Fitting an antibody to an anti-sigma factor antagonist

The starting design is an antibody Fv, a paired heavy-chain and light-chain variable domain, for which modelling finds no dependable placement on its target, an anti-sigma factor antagonist from Planctomycetota. All structures and binding changes here are computed, and none has been checked by experiment.

Target: MTDAASVTVEQVGDASLVRLSAKRFDAESFDVLTRKLYHMIDREGCRKVVLNLQDVHYLFSESVGLLVGLEKRIKRSGCQLRLCGLRPTVRQTLEISQLHDLFEIHEDEAAALKGF

Starting design: VH: DVQLQESGPSLVKPSQTLSLTCSVTGDSITIQIYSWIRKFPGNRLEYMGYVNQEGETYYNPSLKSRISITRDTSKNQYYLDLNSVTTEDTATYYCANILSPYWGQGTLVTVSA VL: DIVLTQSPATLSVTPGNSVSLSCRASQSIHFLVHWYQQKSHESPRLLIKFDFRLHSGIPSRFSGSGSGTDFTLSINSVETEDFGMYFCQQMRLSRYTFGGGTKLEIK

Folding the sequences together gives this model.
């Protein structure tokens, strides 16, 4: 019952700070996240997004693909995406797969908001 | 420098269990997803299954009743067991991390009486 | 189950010419395709990941394009070292299925 993905959004200046409460970044959590994000983009013209993944413990192969898809969709909408709070295993997965340079990655929310 | 190396028998009799080991150096097997893939004569590739960072497994449904993938994190090794083999299981078997990717050299296993 | 159909099965080309190899998915995989090259007696070699990202060390004459169900691997000015098998692999569903392959051979 408590394993359901949830998303919270906080506005900080021009940026939307998005926190995903999910241990896994799977198709279910992706659907929860994108429903919220795409609504914000379509209705409110969100231009800057910080996605905090600190609750995500690991990425599966499909999770990596979903995250790449999110980056491409946000970029197509004229938005910018910054990631933060990546656990070592998550960060290492992106680095070993040589996909880390697709994303703008920061240590935490404060760093990700700086200059944004 | 991550390296993967398959080891095990090159000849297995029908109805027996094919058992292979993948030894991984240069990285811990607990931080990524490690897979078994095989290439049949005639160049067809088949994804067999994986073990994830938490030790959970996924198996190709065509193999589900016969396949087992396990690991030993203290040895940094993971394993393939394929039960009840037939001559149709003759293939080159690869261990791999497909996202990085890293592939082993591959090992040819022949199933023959 | 996502089925990947590669065509043609064999493609003969004179070195220096450009070619395109097709991979069609039975259902949308968005852009979630990898492309591999495999030469005789070697392990598969990743060329393109997620349809667009050239893997480290792969010559720029290789490129990927497409989305949805239709994907293309392009090789500009084929070199003799490019002959071999080419496979696509879908990365959307956990089965990570492979296409049947295209053999690129000298004409």
């Amino acid at each position: 019952m408590t394993d359901a993905a949830s998303v919270t959004v906080e506005q900080v200046g021009d940026a939307s700070l998005v926190r995903l409460s999910a241990k896994r970044f799977d198709a279910e959590s992706f659907d929860v996240l994108t429903r919220k994000l795409y609504h914000m983009i379509d209705r409110e013209g969100c231009r800057k997004v910080v996605l905090n993944l600190q609750d995500v413990h690991y990425l599966f192969s499909e999770s990596v693909g979903l995250l790449v898809g999110l980056e491409k969709r946000i970029k197509r909408s004229g938005c910018q995406l910054r990631l933060c709070g990546l656990r070592p295993t998550v960060r290492q997965t992106l680095e070993i797969s040589q996909l880390h340079d697709l994303f703008e990655i920061h240590e935490d929310e404060a760093a990700a908001l700086k200059g944004f | 420098d991550v390296q993967l190396q398959e080891s095990g028998p090159s000849l297995v009799k029908p109805s027996q269990t094919l058992s292979l080991t993948c030894s991984v150096t240069g990285d811990s097997i607990t931080i990524q997803i490690y897979s078994w893939i095989r290439k049949f004569p005639g160049n067809r590739l088949e994804y067999m299954g994986y073990v994830n960072q938490e030790g959970e497994t996924y198996y190709n449904p065509s193999l589900k009743s016969r396949i087992s993938i396990t690991r030993d994190t203290s040895k940094n090794q993971y394993y393939l067991d394929l039960n009840s083999v037939t001559t149709e299981d003759t293939a080159t078997y690869y261990c791999a991390n497909i996202l990085s990717p890293y592939w082993g050299q591959g090992t040819l296993v022949t199933v023959s009486a | 189950d996502i089925v990947l159909t590669q065509s043609p099965a064999t493609l003969s080309v004179t070195p220096g010419n450009s070619v395109s190899l097709s991979c069609r998915a039975s259902q949308s995989i968005h852009f979630l395709v990898h492309w591999y090259q495999q030469k005789s007696h070697e392990s598969p070699r990743l060329l393109i990941k997620f349809d667009f990202r050239l893997h480290s060390g792969i010559p720029s004459r290789f490129s990927g394009s497409g989305s949805g169900t239709d994907f293309t691997l392009s090789i500009n000015s084929v070199e003799t070292e490019d002959f071999g098998m080419y496979f696509c692999q879908q990365m959307r569903l956990s089965r990570y299925t492979f296409g049947g392959g295209t053999k690129l051979e000298i004409k």

Residues are numbered sequentially along each chain, without an antibody numbering scheme. Each candidate is built from and compared with the incumbent, the best design so far.

1. Problem: Does changing light-chain His30 to Arg and Arg53 to Ile help or harm binding? Solution: It is predicted to help, and this candidate becomes the incumbent. A credible pose emerges, with Ile53 in CDR-L2 against target Val68 and Leu99, while Arg30 in CDR-L1 finds no lasting partner. Isoleucine plausibly suits that hydrophobic patch better than arginine, though neither substitution is tested alone.

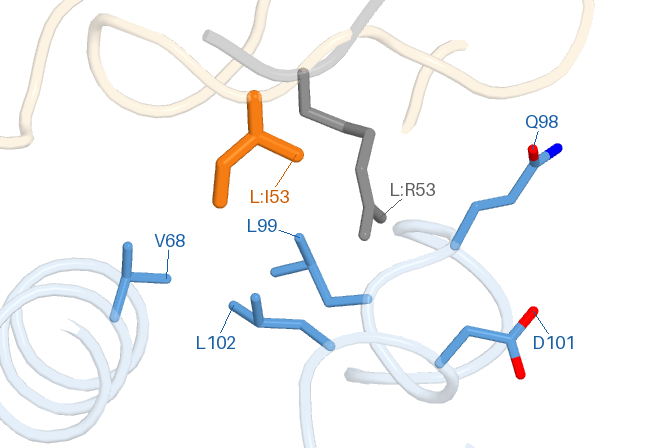
Light-chain Arg53 to Ile near target Val68 and Leu99, with the old side chain gray, the new one orange and target residues blue. Dashes in these pictures mark polar contacts in a single prediction; the text follows the consensus of the predictions, so the two can differ.

2. Problem: How does a candidate with light-chain Leu32 to Pro and Leu93 to Val compare with the incumbent? Solution: It probably underperforms and is dropped. Leu32 in CDR-L1 rests against target Glu62, and the backbone of Leu93 in CDR-L3 hydrogen-bonds to the same residue. After substitution, the antibody cannot be placed reliably. Proline and branched valine both restrict backbone shape, so either might disturb these loops.

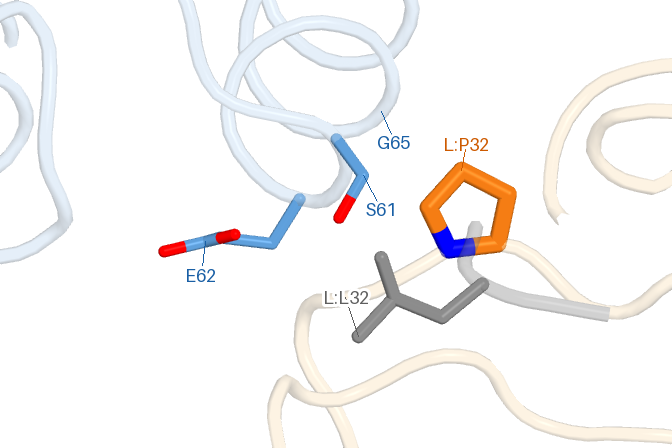
Light-chain Leu32 to Pro beside target Ser61, Glu62 and Gly65.

3. Problem: Does heavy-chain Asn97 to Met make a stronger binder? Solution: No, the prediction is about equivalent, so the incumbent stays. In CDR-H3, methionine settles against target Ile96, which asparagine only grazes. However, heavy-chain Ser100 leaves Ile96, and light-chain Lys49 loses its hydrogen bond to the target Gln98 backbone. Gains and losses appear to cancel.

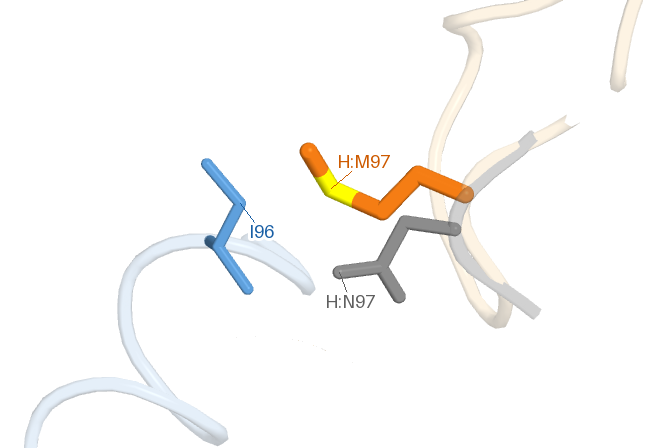
Heavy-chain Asn97 to Met beside target Ile96.

4. Problem: With heavy-chain Gln32 to Arg and Asn97 to Leu, is the complex more or less stable? Solution: Less stable, the model says, and both are discarded. Gln32 in CDR-H1 hydrogen-bonds to target Thr93 and lies against Thr93 and Ile96, whereas the candidate has no trustworthy pose. Since position 97 tolerates hydrophobic methionine, the long, charged arginine is the likelier culprit, but leucine is not cleared.

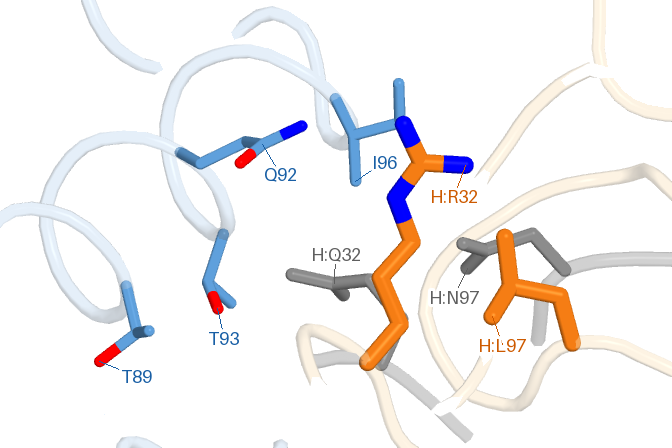
Heavy-chain Gln32 to Arg and Asn97 to Leu near target Thr93 and Ile96.

5. Problem: Is binding helped or harmed by heavy-chain Ile33 to Glu with light-chain Met91 to Asn? Solution: Predicted binding improves greatly, and both are carried forward. Ile33 in CDR-H1 only brushes target Phe60, while Glu33 lies against it and hydrogen-bonds to the Ser61 backbone. In CDR-L3, Asn91 replaces methionine's simple contact with target Ser61 with another hydrogen bond. Giving this serine polar partners from both chains seems to outweigh contacts lost at target Ile96 and Gln98.

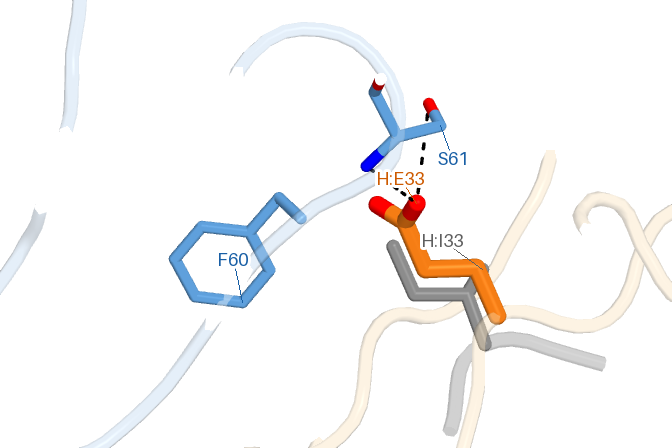
Heavy-chain Ile33 to Glu beside target Phe60 and Ser61.

6. Problem: How does heavy-chain Leu99 to Phe measure up against the incumbent? Solution: It probably falls short and is set aside. This CDR-H3 leucine nestles among target Ser61, Val64 and Ser97, but phenylalanine keeps only Ser61. The larger, flat ring apparently fits the space poorly.

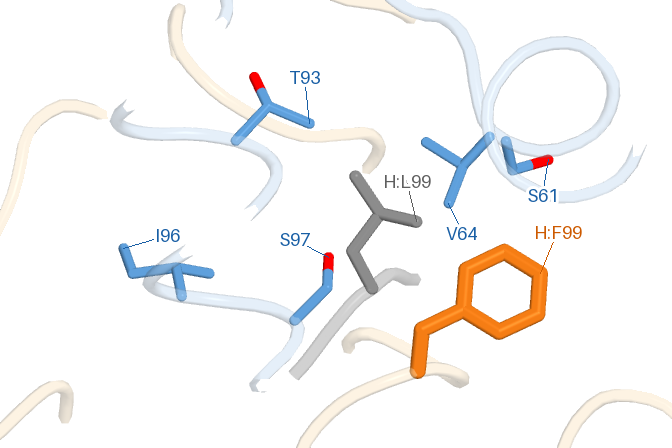
Heavy-chain Leu99 to Phe among target Ser61, Val64 and Ser97.

7. Problem: Do light-chain Phe50 to Asn and Ile53 to Asn give a stronger binder? Solution: No, it is predicted to be weaker, and neither is kept. Phe50 in CDR-L2 covers target Val64, Gly65, Val68 and Leu99, while Asn50 merely skims Gly65 and Leu99. Asn53 retains target Leu99 but loses Val68. Small polar amides likely make poor cover for this greasy surface, and light-chain Arg30 also ends up near the like-charged target Arg76.

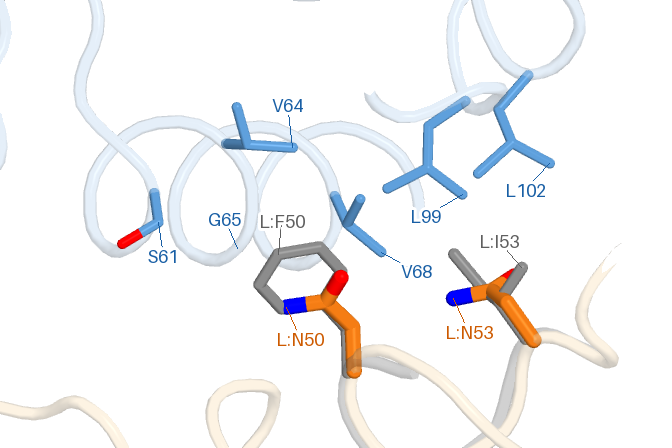
Light-chain Phe50 to Asn and Ile53 to Asn facing target Val64, Gly65, Val68 and Leu99.

8. Problem: Would light-chain Phe50 to Leu leave the complex more or less stable? Solution: Less stable, by prediction, so Phe50 remains. Leucine keeps target Gly65, Val68 and Leu99 but misses Val64. Light-chain Phe52 and Ile53 also slip off Val68, and heavy-chain Glu33 loses its bond to the target Ser61 backbone. Hydrophobicity alone seems insufficient without the ring's breadth.

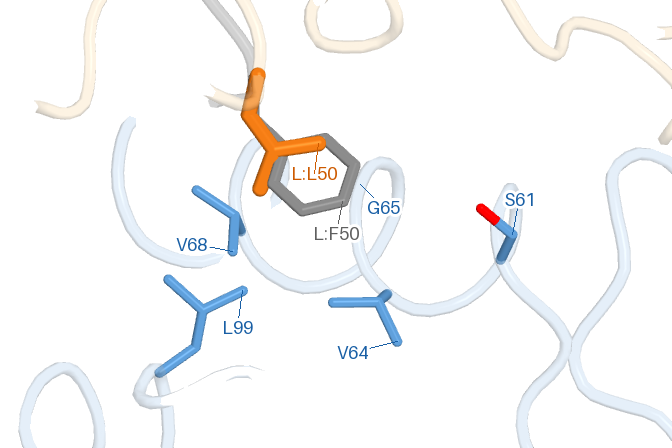
Light-chain Phe50 to Leu facing target Val64, Gly65, Val68 and Leu99.

9. Problem: Does light-chain His55 to Arg help or harm? Solution: It is expected to harm binding and is rejected. Either side chain at this CDR-L2 position makes only glancing contact with target Gln98. Elsewhere, heavy-chain Ile31 shifts from target Ile96 to Thr89, and CDR-H3 gains contacts with target Ile96 and Ser97. These changes do not explain the decline.

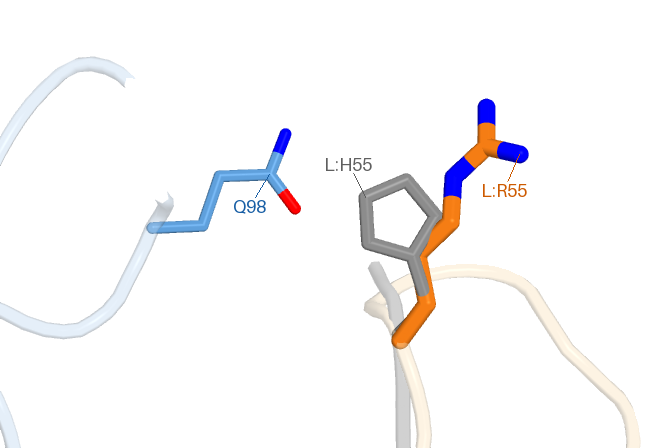
Light-chain His55 to Arg beside target Gln98.

10. Problem: How does the combination of light-chain Phe50 to Glu and Leu93 to His fare? Solution: It probably underperforms by a wide margin, leaving the incumbent in place. No convincing pose survives to preserve Phe50's hydrophobic contacts or Leu93's backbone bond to target Glu62. Burying a charge against target Val64, Val68 and Leu99 should be costly, although His93 may share the blame.

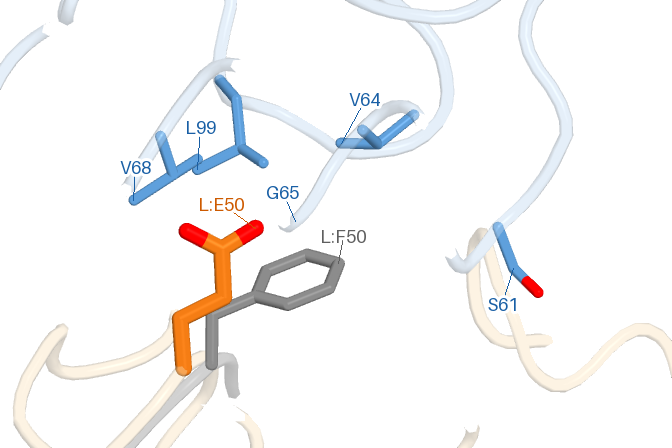
Light-chain Phe50 to Glu, overlaid on the incumbent's pose, near target Val64, Val68 and Leu99.

11. Problem: Is the light-chain Phe31 to Asn candidate a stronger binder? Solution: Yes, stronger in the model, and it takes over as incumbent. Phe31 in CDR-L1 leans on target Lys72, whereas Asn31 hydrogen-bonds to the backbone of target Gly65. Light-chain Ser56 also gains a bond to target Gln98. Glycine leaves its helix backbone accessible, which may explain why a small amide suits this spot.

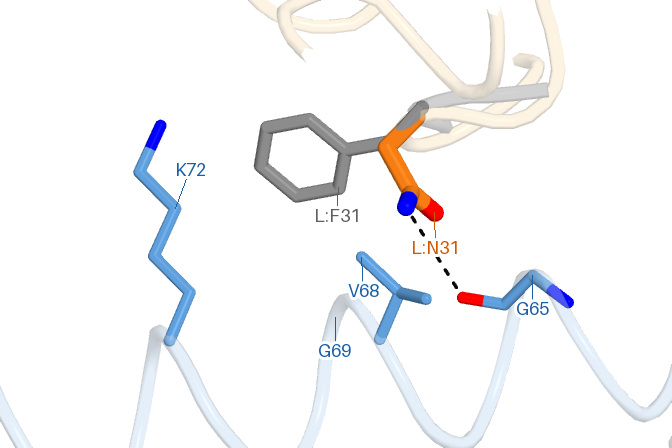
Light-chain Phe31 to Asn near target Gly65 and Lys72.

12. Problem: Do light-chain Leu32 to Asn, Ser56 to Tyr and Leu93 to Gln stabilize or destabilize the complex? Solution: It is predicted to be far less stable, and all three are dropped. Asn32 trades leucine's contact with target Glu62 and Gly65 for a bond to the Glu62 backbone. Tyr56 touches target Gln98 without serine's hydrogen bond, and Gln93 loses hold of Glu62. Light-chain Arg30's salt bridge to target Asp31 and Asn91's bond to target Ser61 also vanish. Other new bonds to Ser61 apparently cannot compensate, and no single substitution can be blamed.

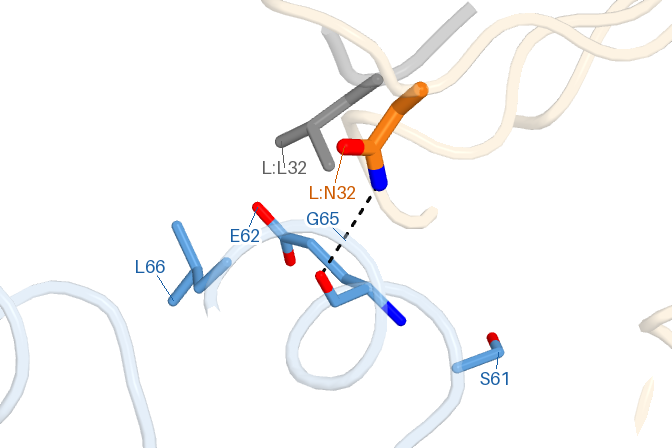
Light-chain Leu32 to Asn near target Glu62 and Gly65.

13. Problem: Do heavy-chain Thr30 to Ser, Tyr34 to Asn and Ile98 to Asn help or harm? Solution: Together they help predicted binding, giving a new incumbent. Positions 30 and 34 in CDR-H1 have no persistent target contact before or after, and position 98 in CDR-H3 still only grazes target Ser61. Nearby, heavy-chain Glu33 moves from target Phe60 toward Ser61, and heavy-chain Leu99 exchanges side-chain contact with target Ser97 for Thr93 and Ile96. The benefit may be indirect, through loop shape.

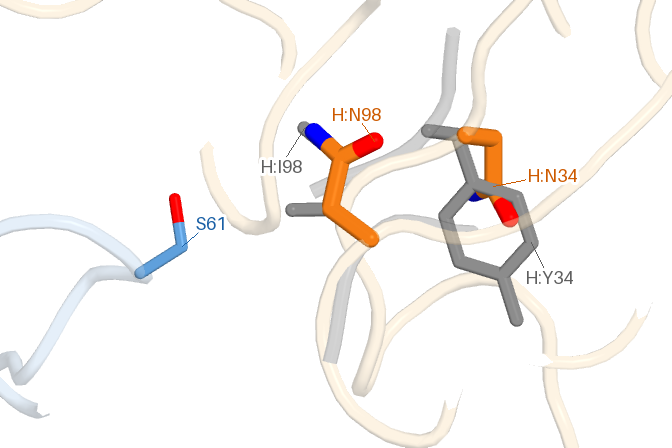
Heavy-chain Ile98 to Asn and Tyr34 to Asn, shown with target Ser61.

14. Problem: How does heavy-chain Glu33 to Leu compare with the incumbent? Solution: It probably does worse, so Glu33 stays. Glutamate hydrogen-bonds to both the backbone and side chain of target Ser61, which leucine scarcely reaches. Light-chain Tyr96 loses its bond to Ser61 too, and heavy-chain Leu99 its backbone bond to target Ser97. Like the earlier isoleucine, leucine offers no side-chain hydrogen-bond acceptor, which this site appears to need.

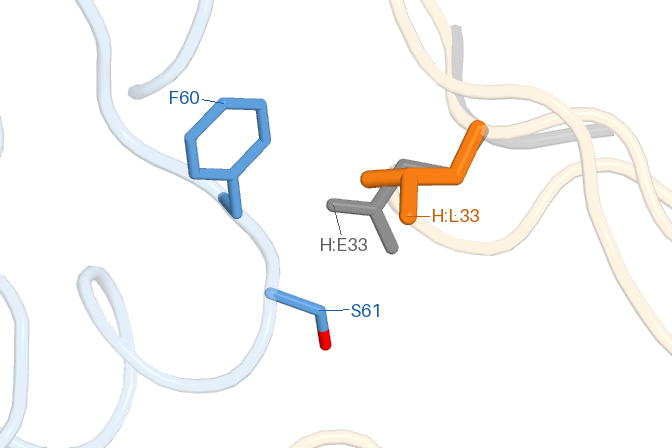
Heavy-chain Glu33 to Leu beside target Phe60 and Ser61.

15. Problem: Does heavy-chain Glu54 to Ile produce a stronger binder? Solution: No, it is predicted to be roughly equivalent and is not adopted. Glu54 in CDR-H2 forms a salt bridge with target Arg24 and a hydrogen bond with Tyr58. Isoleucine instead lies against Tyr58 and Phe60, while light-chain Asn91 loses its bond to target Ser61. Hydrophobic contact seems to offset the missing polar interactions.

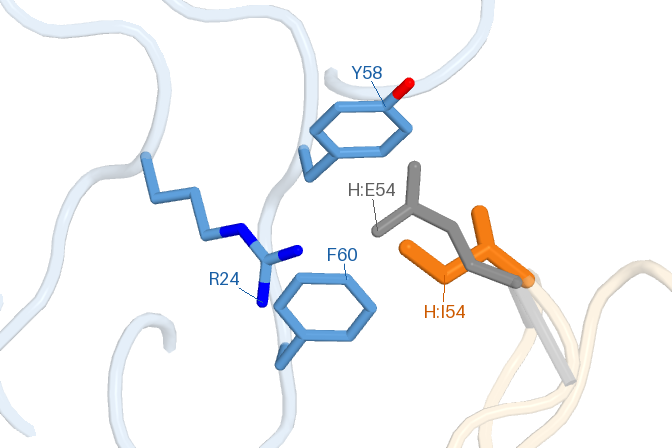
Heavy-chain Glu54 to Ile among target Arg24, Tyr58 and Phe60.

The best design overall is candidate 13, which also carries the substitutions from candidates 1, 5 and 11. Its predicted binding is far better than the starting design's, and its interface is modelled with confidence.

Final design: VH: DVQLQESGPSLVKPSQTLSLTCSVTGDSISIQENSWIRKFPGNRLEYMGYVNQEGETYYNPSLKSRISITRDTSKNQYYLDLNSVTTEDTATYYCANNLSPYWGQGTLVTVSA VL: DIVLTQSPATLSVTPGNSVSLSCRASQSIRNLVHWYQQKSHESPRLLIKFDFILHSGIPSRFSGSGSGTDFTLSINSVETEDFGMYFCQQNRLSRYTFGGGTKLEIK

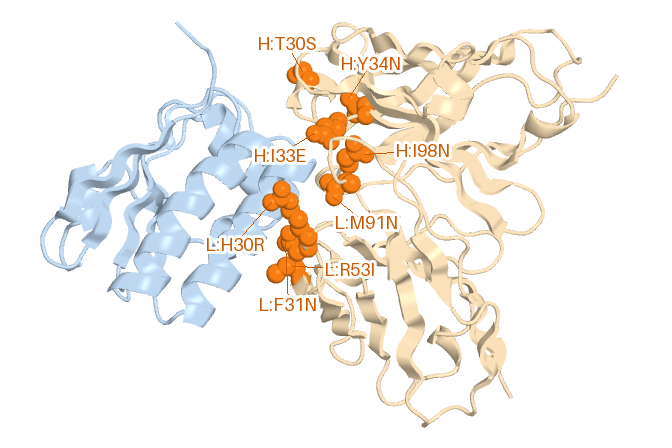
The final complex, with the target pale blue, the binder pale orange and side chains that differ from the start as orange spheres.

The predictions favor polar partners around target Ser61, supplied by heavy-chain Glu33 and light-chain Asn91 and Tyr96. The target patch of Val64, Val68 and Leu99 calls for hydrophobic cover, from aromatic light-chain Phe50 supported by Phe52 and Ile53. A compact leucine suits heavy-chain 99, against target Ser61, Thr93 and Ile96, and a small amide at light-chain 31 reaches the target Gly65 backbone. At the edges, light-chain Arg30 pairs with target Asp31, while heavy-chain 54 accepts either glutamate or isoleucine.

The modelling argues against smaller or charged side chains at light-chain 50, aliphatic ones at heavy-chain 33, phenylalanine at heavy-chain 99 and arginine at light-chain 55. It also favors leaving heavy-chain Gln32 and light-chain Leu32 and Leu93 alone, though those positions change only in combinations.